Fitting a nanobody to an EthD family reductase

A helical surface rich in alanine gives a binder little to hold. Methyl groups offer neither charge nor hydrogen bonds, so a partner must fit closely against them and find polar contacts on the backbone or neighbouring residues. That is the problem at this site on an EthD family reductase from Sphingomonadales. Nothing here has been assayed: the structures and all effects on binding are computed predictions.

The target: MPSPVQPSPALIVTYLTHDGAHFDRAYYDEHHMGLAREVWGAHGLTGTEVFYPTDPAQPYACISVLRFRDEAAMAAALADAGTAKLVADVANFTDIVPLNYTAAS

The starting nanobody: EVQLVESGGGLVQPGGSLRLSCAASDYSISIYDFGWYRQAPGKGREFVAAINTGGSTDYADSVKGRFTISRDNSKNTVYLQMNSLRAEDTAVYYCAALDVSDWLKMYWGQGTQVTVSS

Predicted complex (target, then binder):
């Protein structure tokens, strides 16, 4: 039976921890995610979710999911001049190099 | 992987000028958006200027009218012309590249120091 819901693209951003890593959750929640909604809200950003580990033995400091209306909207968002500023802001809350990937459901 | 090397920093008096260069090791910079960012001691890294693959530019309000970003694809180099320098422009300046077709990673240079001191 075909699904009545069309999948939407998502950008998945992962921050894999390492010995000595830092991750400023307050900065991330307030400033970085605020900047993401400001820059990408005009490009069909439909949702954001931020996940922090509940167990300190888990390997990720943070995983974020950013959903877009469609692939054209996500492409436009990634091409926006503000995207470079958003990526550059990573240096202000963590020394972790994020692993980002696109997905479709 | 693009490798970026900044040069042109130094000590300059207020009101002076410097031109920063960012030389890329990639054979073509035409697929990257570029920016200059700066970090003063005890401060976060902040946006200065950007230039996209089509040549459109953007500037932080604090440098608008004084700084000019440009690119020369034939020399595989990005420039920041800094005029009318002020003490508050003192910082390490970083060149950054973002591949717009695969934005998964921003590539940074090692930085060049600019010091504006009377």
């Amino acid at each position: 039976m075909p699904s009545p819901v069309q999948p939407s693209p998502a950008l998945i951003v992962t921050y894999l921890t390492h010995d000595g890593a830092h991750f400023d959750r307050a900065y991330y929640d307030e400033h970085h995610m605020g900047l993401a909604r400001e820059v990408w809200g005009a490009h069909g950003l439909t949702g954001t979710e931020v996940f922090y580990p509940t167990d300190p033995a888990q390997p990720y400091a943070c995983i974020s999911v950013l959903r877009f209306r469609d692939e054209a909207a996500m492409a436009a968002a990634l091409a926006d001049a503000g995207t470079a500023k958003l990526v550059a802001d990573v240096a202000n809350f963590t020394d972790i190099v994020p692993l980002n990937y696109t997905a479709a459901s | 992987e693009v490798q970026l090397v900044e040069s042109g920093g130094g000590l300059v008096q207020p009101g002076g000028s410097l031109r920063l260069s960012c030389a890329a090791s990639d054979y073509s910079i035409s697929i990257y958006d570029f920016g200059w960012y700066r970090q003063a001691p005890g401060k976060g890294r902040e946006f200065v200027a950007a230039i996209n693959t089509g040549g459109s530019t953007d500037y932080a309000d604090s440098v608008k009218g004084r700084f000019t970003i440009s690119r020369d694809n034939s020399k595989n180099t990005v420039y920041l012309q800094m005029n009318s320098l002020r003490a508050e422009d003192t910082a390490v300046y970083y060149c950054a590249a973002l591949d717009v077709s695969d934005w998964l990673k921003m590539y940074w240079g090692q930085g060049t120091q600019v010091t504006v001191s009377s």

Numbering runs sequentially along each chain, without an antibody scheme. At the start, the binder's framework residues Tyr37, Phe47 and Trp108 lie against the target's helical Ala84, Lys85 and Ala88, and binder Arg45 makes a backbone hydrogen bond to target Asn92. Among the binder's loops, CDR2 supplies Asp58, which pairs with Lys85, while CDR3 covers target Thr83 and Val87 and reaches Leu11, Leu78 and Asn100. All substitutions are in the binder, and each variant is built on and compared with the running best.

Does Asp33→Thr raise binding? Prediction: it does. In CDR1, the aspartate only grazes target Ala79, whereas threonine also brushes Ala81 and Ala84. Removing a charge beside these methyl groups plausibly helps. The binder shifts, bringing its Ala50 and Asn52 onto Ala81 and letting Asn52 hydrogen-bond to the Ala79 backbone, although CDR3 gives up some contacts. This variant becomes the running best.

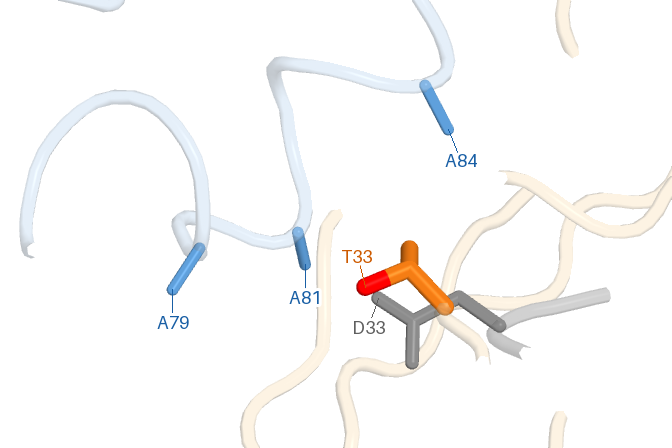
Asp33→Thr near target Ala79, Ala81 and Ala84, with the old side chain gray, the new one orange and the target's residues blue. Here and below, any dashes link polar atoms that lie close in one sampled model; the text counts only contacts that most of the models share.

Is a variant with Asn52→Asp, Thr57→Ile and Leu104→Phe likely to gain or lose affinity? Prediction: likely to lose it. In CDR2, Asp52 drops the hydrogen bond to target Ala79, perhaps because a carboxylate cannot donate one, and Ile57 makes no lasting contact. In CDR3, phenylalanine keeps target Leu78 but trades Thr83 and Val87 for Leu11 and Asn100. Either loop could be responsible.

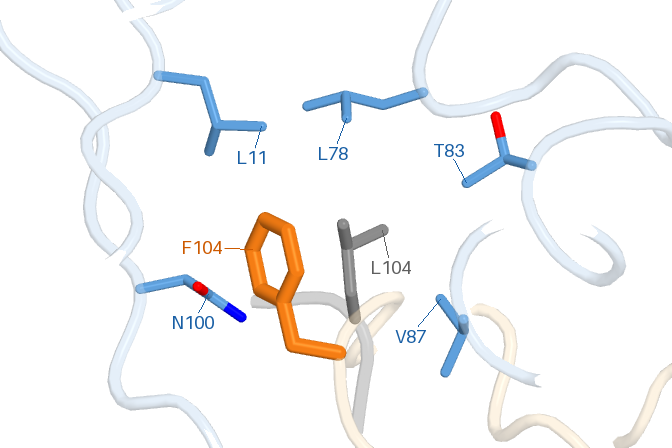
Leu104→Phe among target Leu11, Leu78, Thr83, Val87 and Asn100.

Do Ile51→Asn and Asp58→Ser, both in CDR2, make a better, worse or equivalent binder? Prediction: a worse binder. Serine still touches target Ala81 but loses Gly82 and the salt bridge to Lys85. Position 51 only skims Ala81 either way, but this isoleucine usually faces a nanobody's core, where a polar replacement could unsettle the loop.

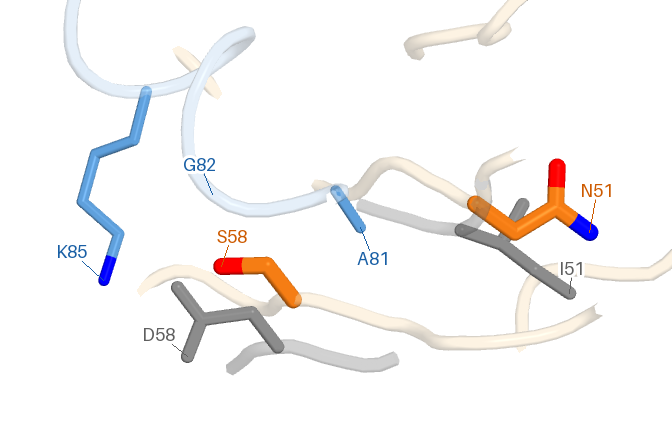
Asp58→Ser and Ile51→Asn with target Ala81, Gly82 and Lys85.

What do Ala50→Lys and Leu98→Met do to affinity? Prediction: they reduce it sharply, and the model cannot place the binder reliably. Ala50, in CDR2, had rested on target Ala81, and Leu98, in CDR3, on Thr83, Ala84 and Val87. A long, charged lysine may not fit so close to the helix, though the methionine could also contribute.

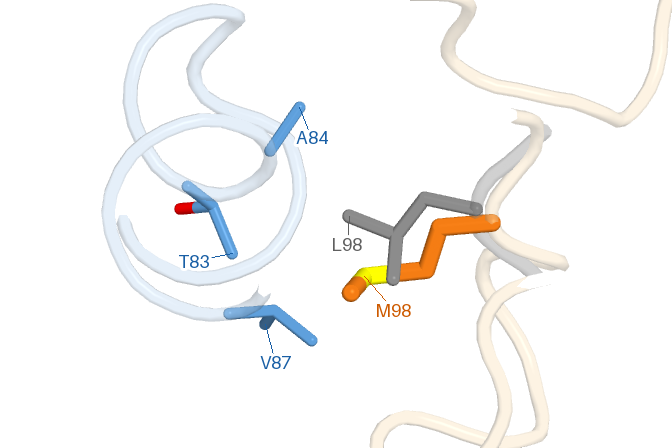
Leu98→Met laid onto the earlier design's pose, beside target Thr83, Ala84 and Val87.

Is the variant with Asp58→Ser and Met106→Gln a weaker or stronger partner? Prediction: apparently neither, so the running best stays. The salt bridge to target Lys85 goes again, and glutamine in CDR3 keeps Val87 while releasing Ala84 and Ala88. The salt bridge therefore looks dispensable here, which casts suspicion on Ile51→Asn in the earlier pairing.

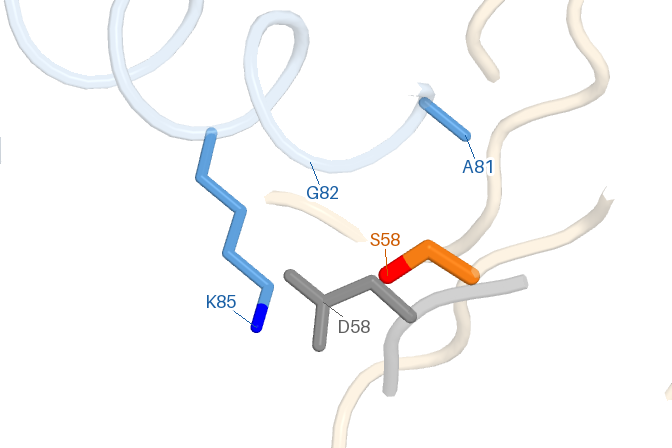
Asp58→Ser beside target Ala81, Gly82 and Lys85.

Would Thr33→Arg, Asp58→Ser and Leu98→Asp be a step backward? Prediction: yes, a large one, with no dependable structure for the complex. Serine at 58 has been tolerated once, so the new charges are the likelier causes. Arginine brings bulk where threonine skirted the target's alanines, and aspartate replaces a leucine lying on Ala84 and Val87, which cannot compensate for its lost water.

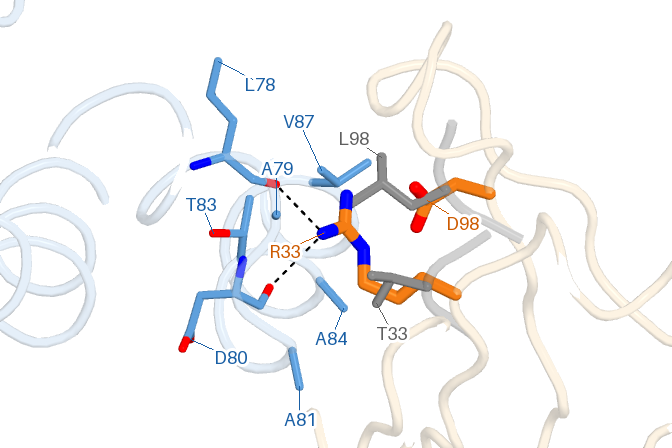
Thr33→Arg and Leu98→Asp near target Ala79, Ala81, Thr83, Ala84 and Val87.

Do Ile31→Gly and Ser56→Gly raise binding? Prediction: they don't; binding is about flat. Position 31 in CDR1 has no persistent target contact with either residue, and position 56 in CDR2 just grazes target Ala81 with both. These side chains seem to contribute little, and the running best is unchanged.

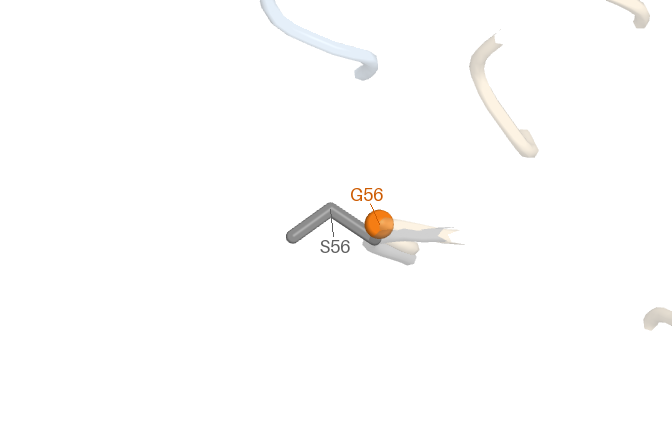
Ser56→Gly, with no target residue close enough to be drawn.

Is the combination of Asp58→Tyr, Leu98→Thr and Val100→Ile likely to gain or lose affinity? Prediction: likely to lose a great deal, and the binder's placement becomes uncertain. Tyrosine puts a large ring where aspartate met target Gly82 and Lys85. In CDR3, threonine shortens the side chain covering Ala84 and Val87, and isoleucine enlarges the one against Leu78. Any of these could spoil the fit.

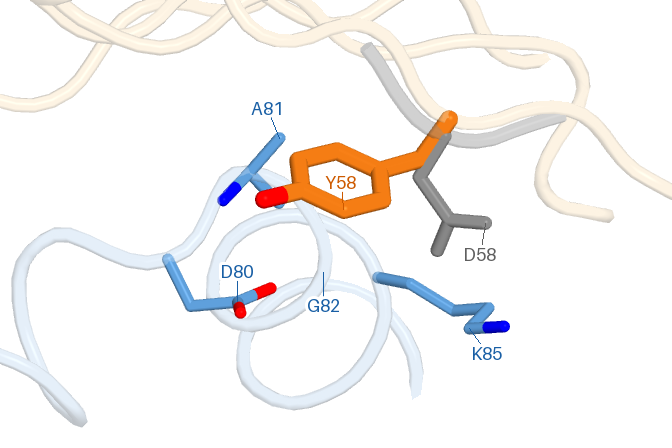
Asp58→Tyr laid onto the earlier design's pose, near target Asp80, Ala81, Gly82 and Lys85.

Better, worse or equivalent with Thr33→Ser, Asp58→Glu and Val100→Ala? Prediction: a far worse binder, with no convincing binding mode. Each change is conservative. Serine sheds a methyl near the target's alanines, glutamate extends the charge facing Lys85, and alanine trims the side chain touching Leu78. Small misfits may add up, but the old contacts do not explain so large a drop.

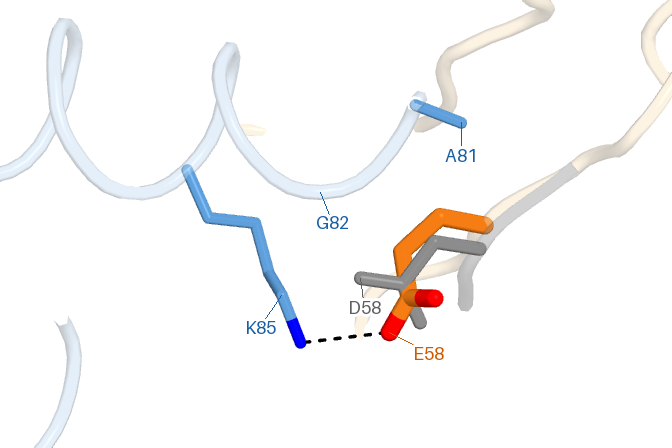
Asp58→Glu beside target Ala81, Gly82 and Lys85.

What do Ser56→Pro and Thr57→Ser do to affinity? Prediction: they reduce it greatly, leaving the arrangement of the complex in doubt. Both CDR2 residues had only brushed target Ala81, so lost contacts are a poor explanation. Since glycine was tolerated at 56, proline's rigid backbone may be distorting the loop, though the serine is not tested alone.

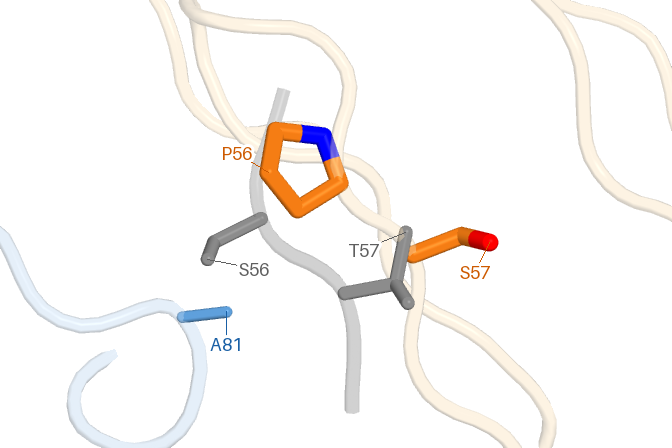
Ser56→Pro and Thr57→Ser near target Ala81.

Do Ala50→Pro, Asn52→Gly and Thr57→Ile make a weaker or stronger partner? Prediction: weaker, it appears. In CDR2, proline meets target Lys85 instead of Ala81, glycine loses asparagine's packing and hydrogen bond, and isoleucine sits clear of the target. Binder Thr53 forms a new backbone hydrogen bond with Ala79, which seemingly does not make up for the looser fit around Ala81.

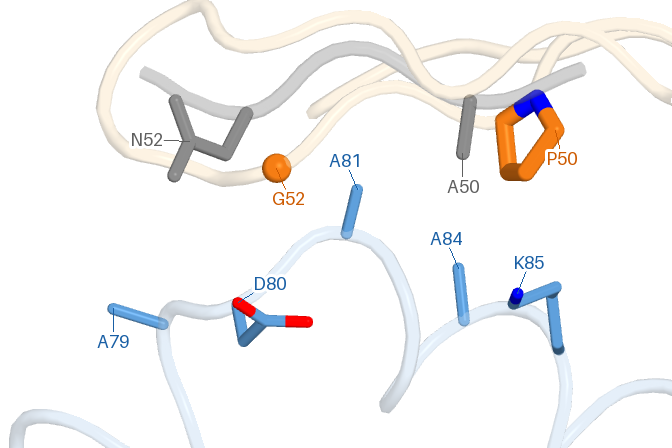
Asn52→Gly and Ala50→Pro with target Ala79, Asp80, Ala81, Ala84 and Lys85.

Would Asn52→Lys be a step backward? Prediction: yes, binding worsens severely, and no trustworthy docking emerges. This substitution comes alone, so the effect belongs to it. Asparagine's compact amide reached the target's Ala79 backbone while resting on Ala81. Lysine can donate hydrogen bonds too, but is probably too long for that geometry. Aspartate and glycine also lacked the bond, in variants predicted to be weaker.

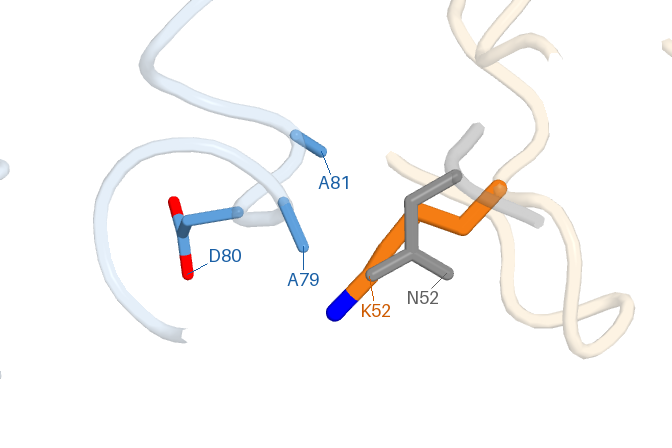
Asn52→Lys near target Ala79, Asp80 and Ala81.

Do Asp58→Gly, Leu98→Arg and Val100→Ile raise binding? Prediction: they don't; they lower it steeply, and the model settles on no reliable complex. Glycine removes the partner of target Lys85, isoleucine adds bulk by Leu78, and arginine puts a large charged group at Ala84 and Val87. Every variant replacing Leu98 so far has fared this badly, which implicates that position, although it has never changed alone.

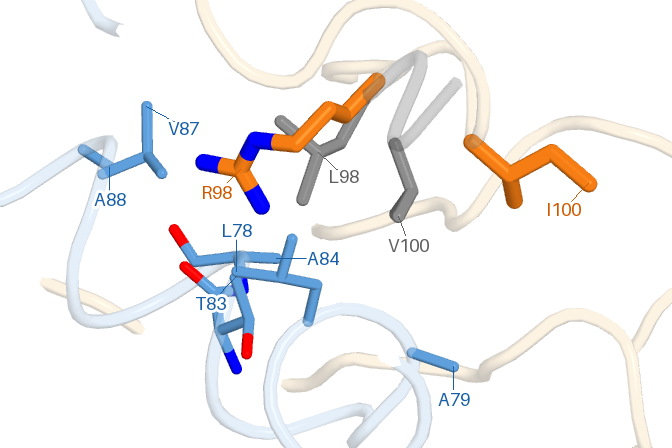
Leu98→Arg and Val100→Ile laid onto the earlier design's pose, near target Leu78, Thr83, Ala84, Val87 and Ala88.

Is Leu104→Ile likely to gain or lose affinity? Prediction: likely to lose it. Leucine at this CDR3 position touches target Leu78, Thr83 and Val87, while isoleucine leaves them for Asn100. The two are equally large and similarly hydrophobic, so shape is the probable cause: isoleucine branches nearer the backbone. Phenylalanine also let go of Thr83 and Val87.

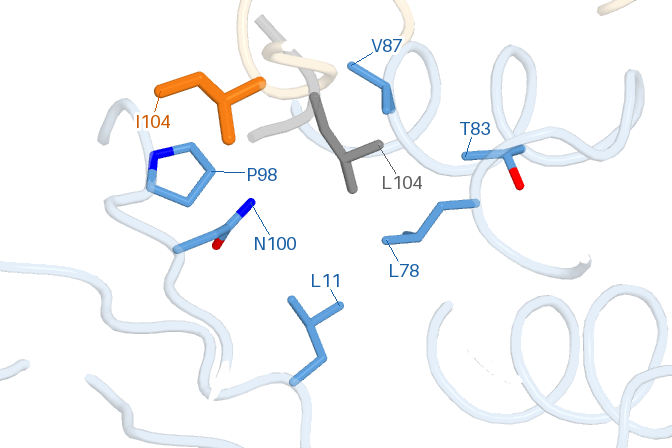
Leu104→Ile among target Leu11, Leu78, Thr83, Val87, Pro98 and Asn100.

Do Ala50→Asn, Lys105→Ile and Met106→Ala give a better, worse or equivalent binder? Prediction: a far better binder, and the new running best. In CDR3, Lys105 had no stable contact, but isoleucine lies against the target's loop residues Val97 and Pro98, a good nonpolar match. Ala106 retains only Val87, and Asn50 in CDR2 lightly touches Ala81, Ala84 and Lys85.

The binder also repositions, with its Leu98 reaching target Ala88 and its Val100 settling on Thr83 and Ala84. The hydrogen bonds from binder Tyr37 and Asn52 to the target backbone disappear. A smaller residue at 106 may allow this new seating, but no one substitution can take the credit.

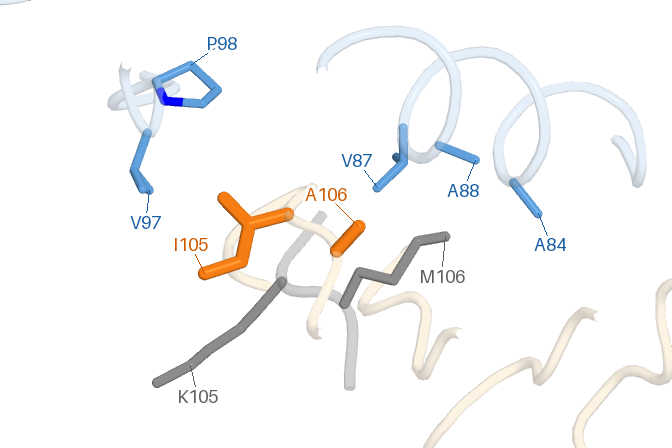
Met106→Ala and Lys105→Ile with target Ala84, Val87, Ala88, Val97 and Pro98.

What do Asp102→Asn and Trp103→His, both in CDR3, do to affinity? Prediction: they raise it, and both are carried forward. Position 102 stays off the target. Histidine preserves the backbone hydrogen bond to target Asn100 but loses tryptophan's contact with Leu99, and binder Ile105 slips off Val97. These contacts do not account for the gain.

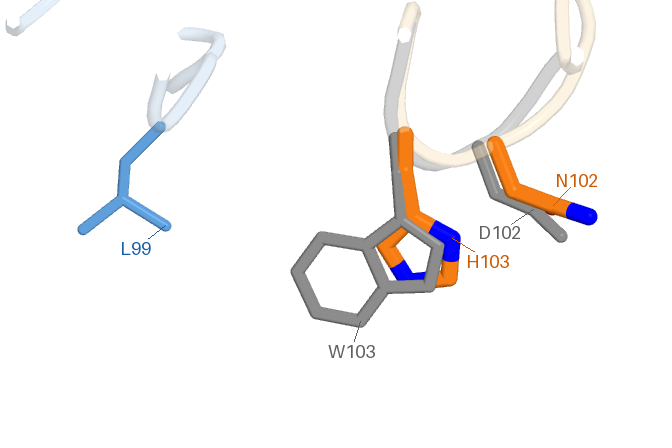
Trp103→His and Asp102→Asn near target Leu99.

Is the variant with Asp99→Asn, Leu104→Pro and Ile105→Pro a weaker or stronger partner? Prediction: much weaker, it appears, with no credible placement. Asp99 only grazed target Val87, but Leu104 had spanned Leu11, Leu78, Val87 and Asn100, and Ile105 had covered Pro98. Consecutive prolines probably remove that packing and bend CDR3 next to its hydrogen bond with the target's strand.

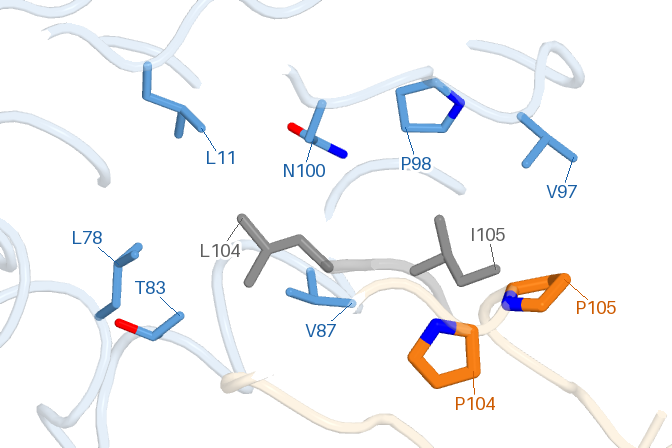
Leu104→Pro and Ile105→Pro laid onto the earlier design's pose, near target Leu11, Leu78, Val87, Pro98 and Asn100.

The best design overall carries Asp33→Thr, Ala50→Asn, Asp102→Asn, Trp103→His, Lys105→Ile and Met106→Ala. It is predicted to bind far better than the start, and its interface is modelled with confidence.

Its sequence: EVQLVESGGGLVQPGGSLRLSCAASDYSISIYTFGWYRQAPGKGREFVANINTGGSTDYADSVKGRFTISRDNSKNTVYLQMNSLRAEDTAVYYCAALDVSNHLIAYWGQGTQVTVSS

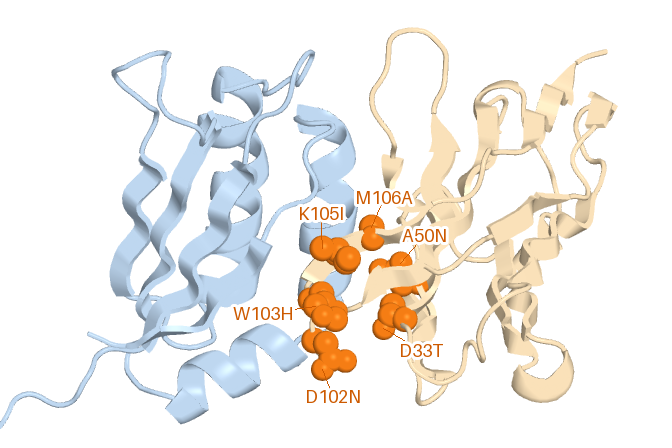
The whole final complex, with the target pale blue, the binder pale orange and side chains that differ from the start as orange spheres.

For this target, the predictions favor close packing by modestly sized, uncharged side chains along the helix. Binder Thr33, Leu98 and Val100 meet target Ala84, Ala106 sits on Val87, and the unchanged framework residues Tyr37, Phe47 and Trp108 cover Lys85, Ala88 and Ala91. Beside the helix, they favor leucine at 104 to span Leu11, Leu78, Val87 and Asn100. A nonpolar isoleucine at 105 suits Pro98, though it arrived with other changes.

Polar contacts come from backbone hydrogen bonds, binder Arg45 with target Asn92 and His103 with Asn100, and from Asp58's salt bridge to Lys85, which one variant did without. The predictions discourage lysine at 52 and isoleucine at 104, each tested alone. Less directly, they argue against replacing Leu98, placing long charged side chains at 33 or 50, and introducing proline into the contacting loops.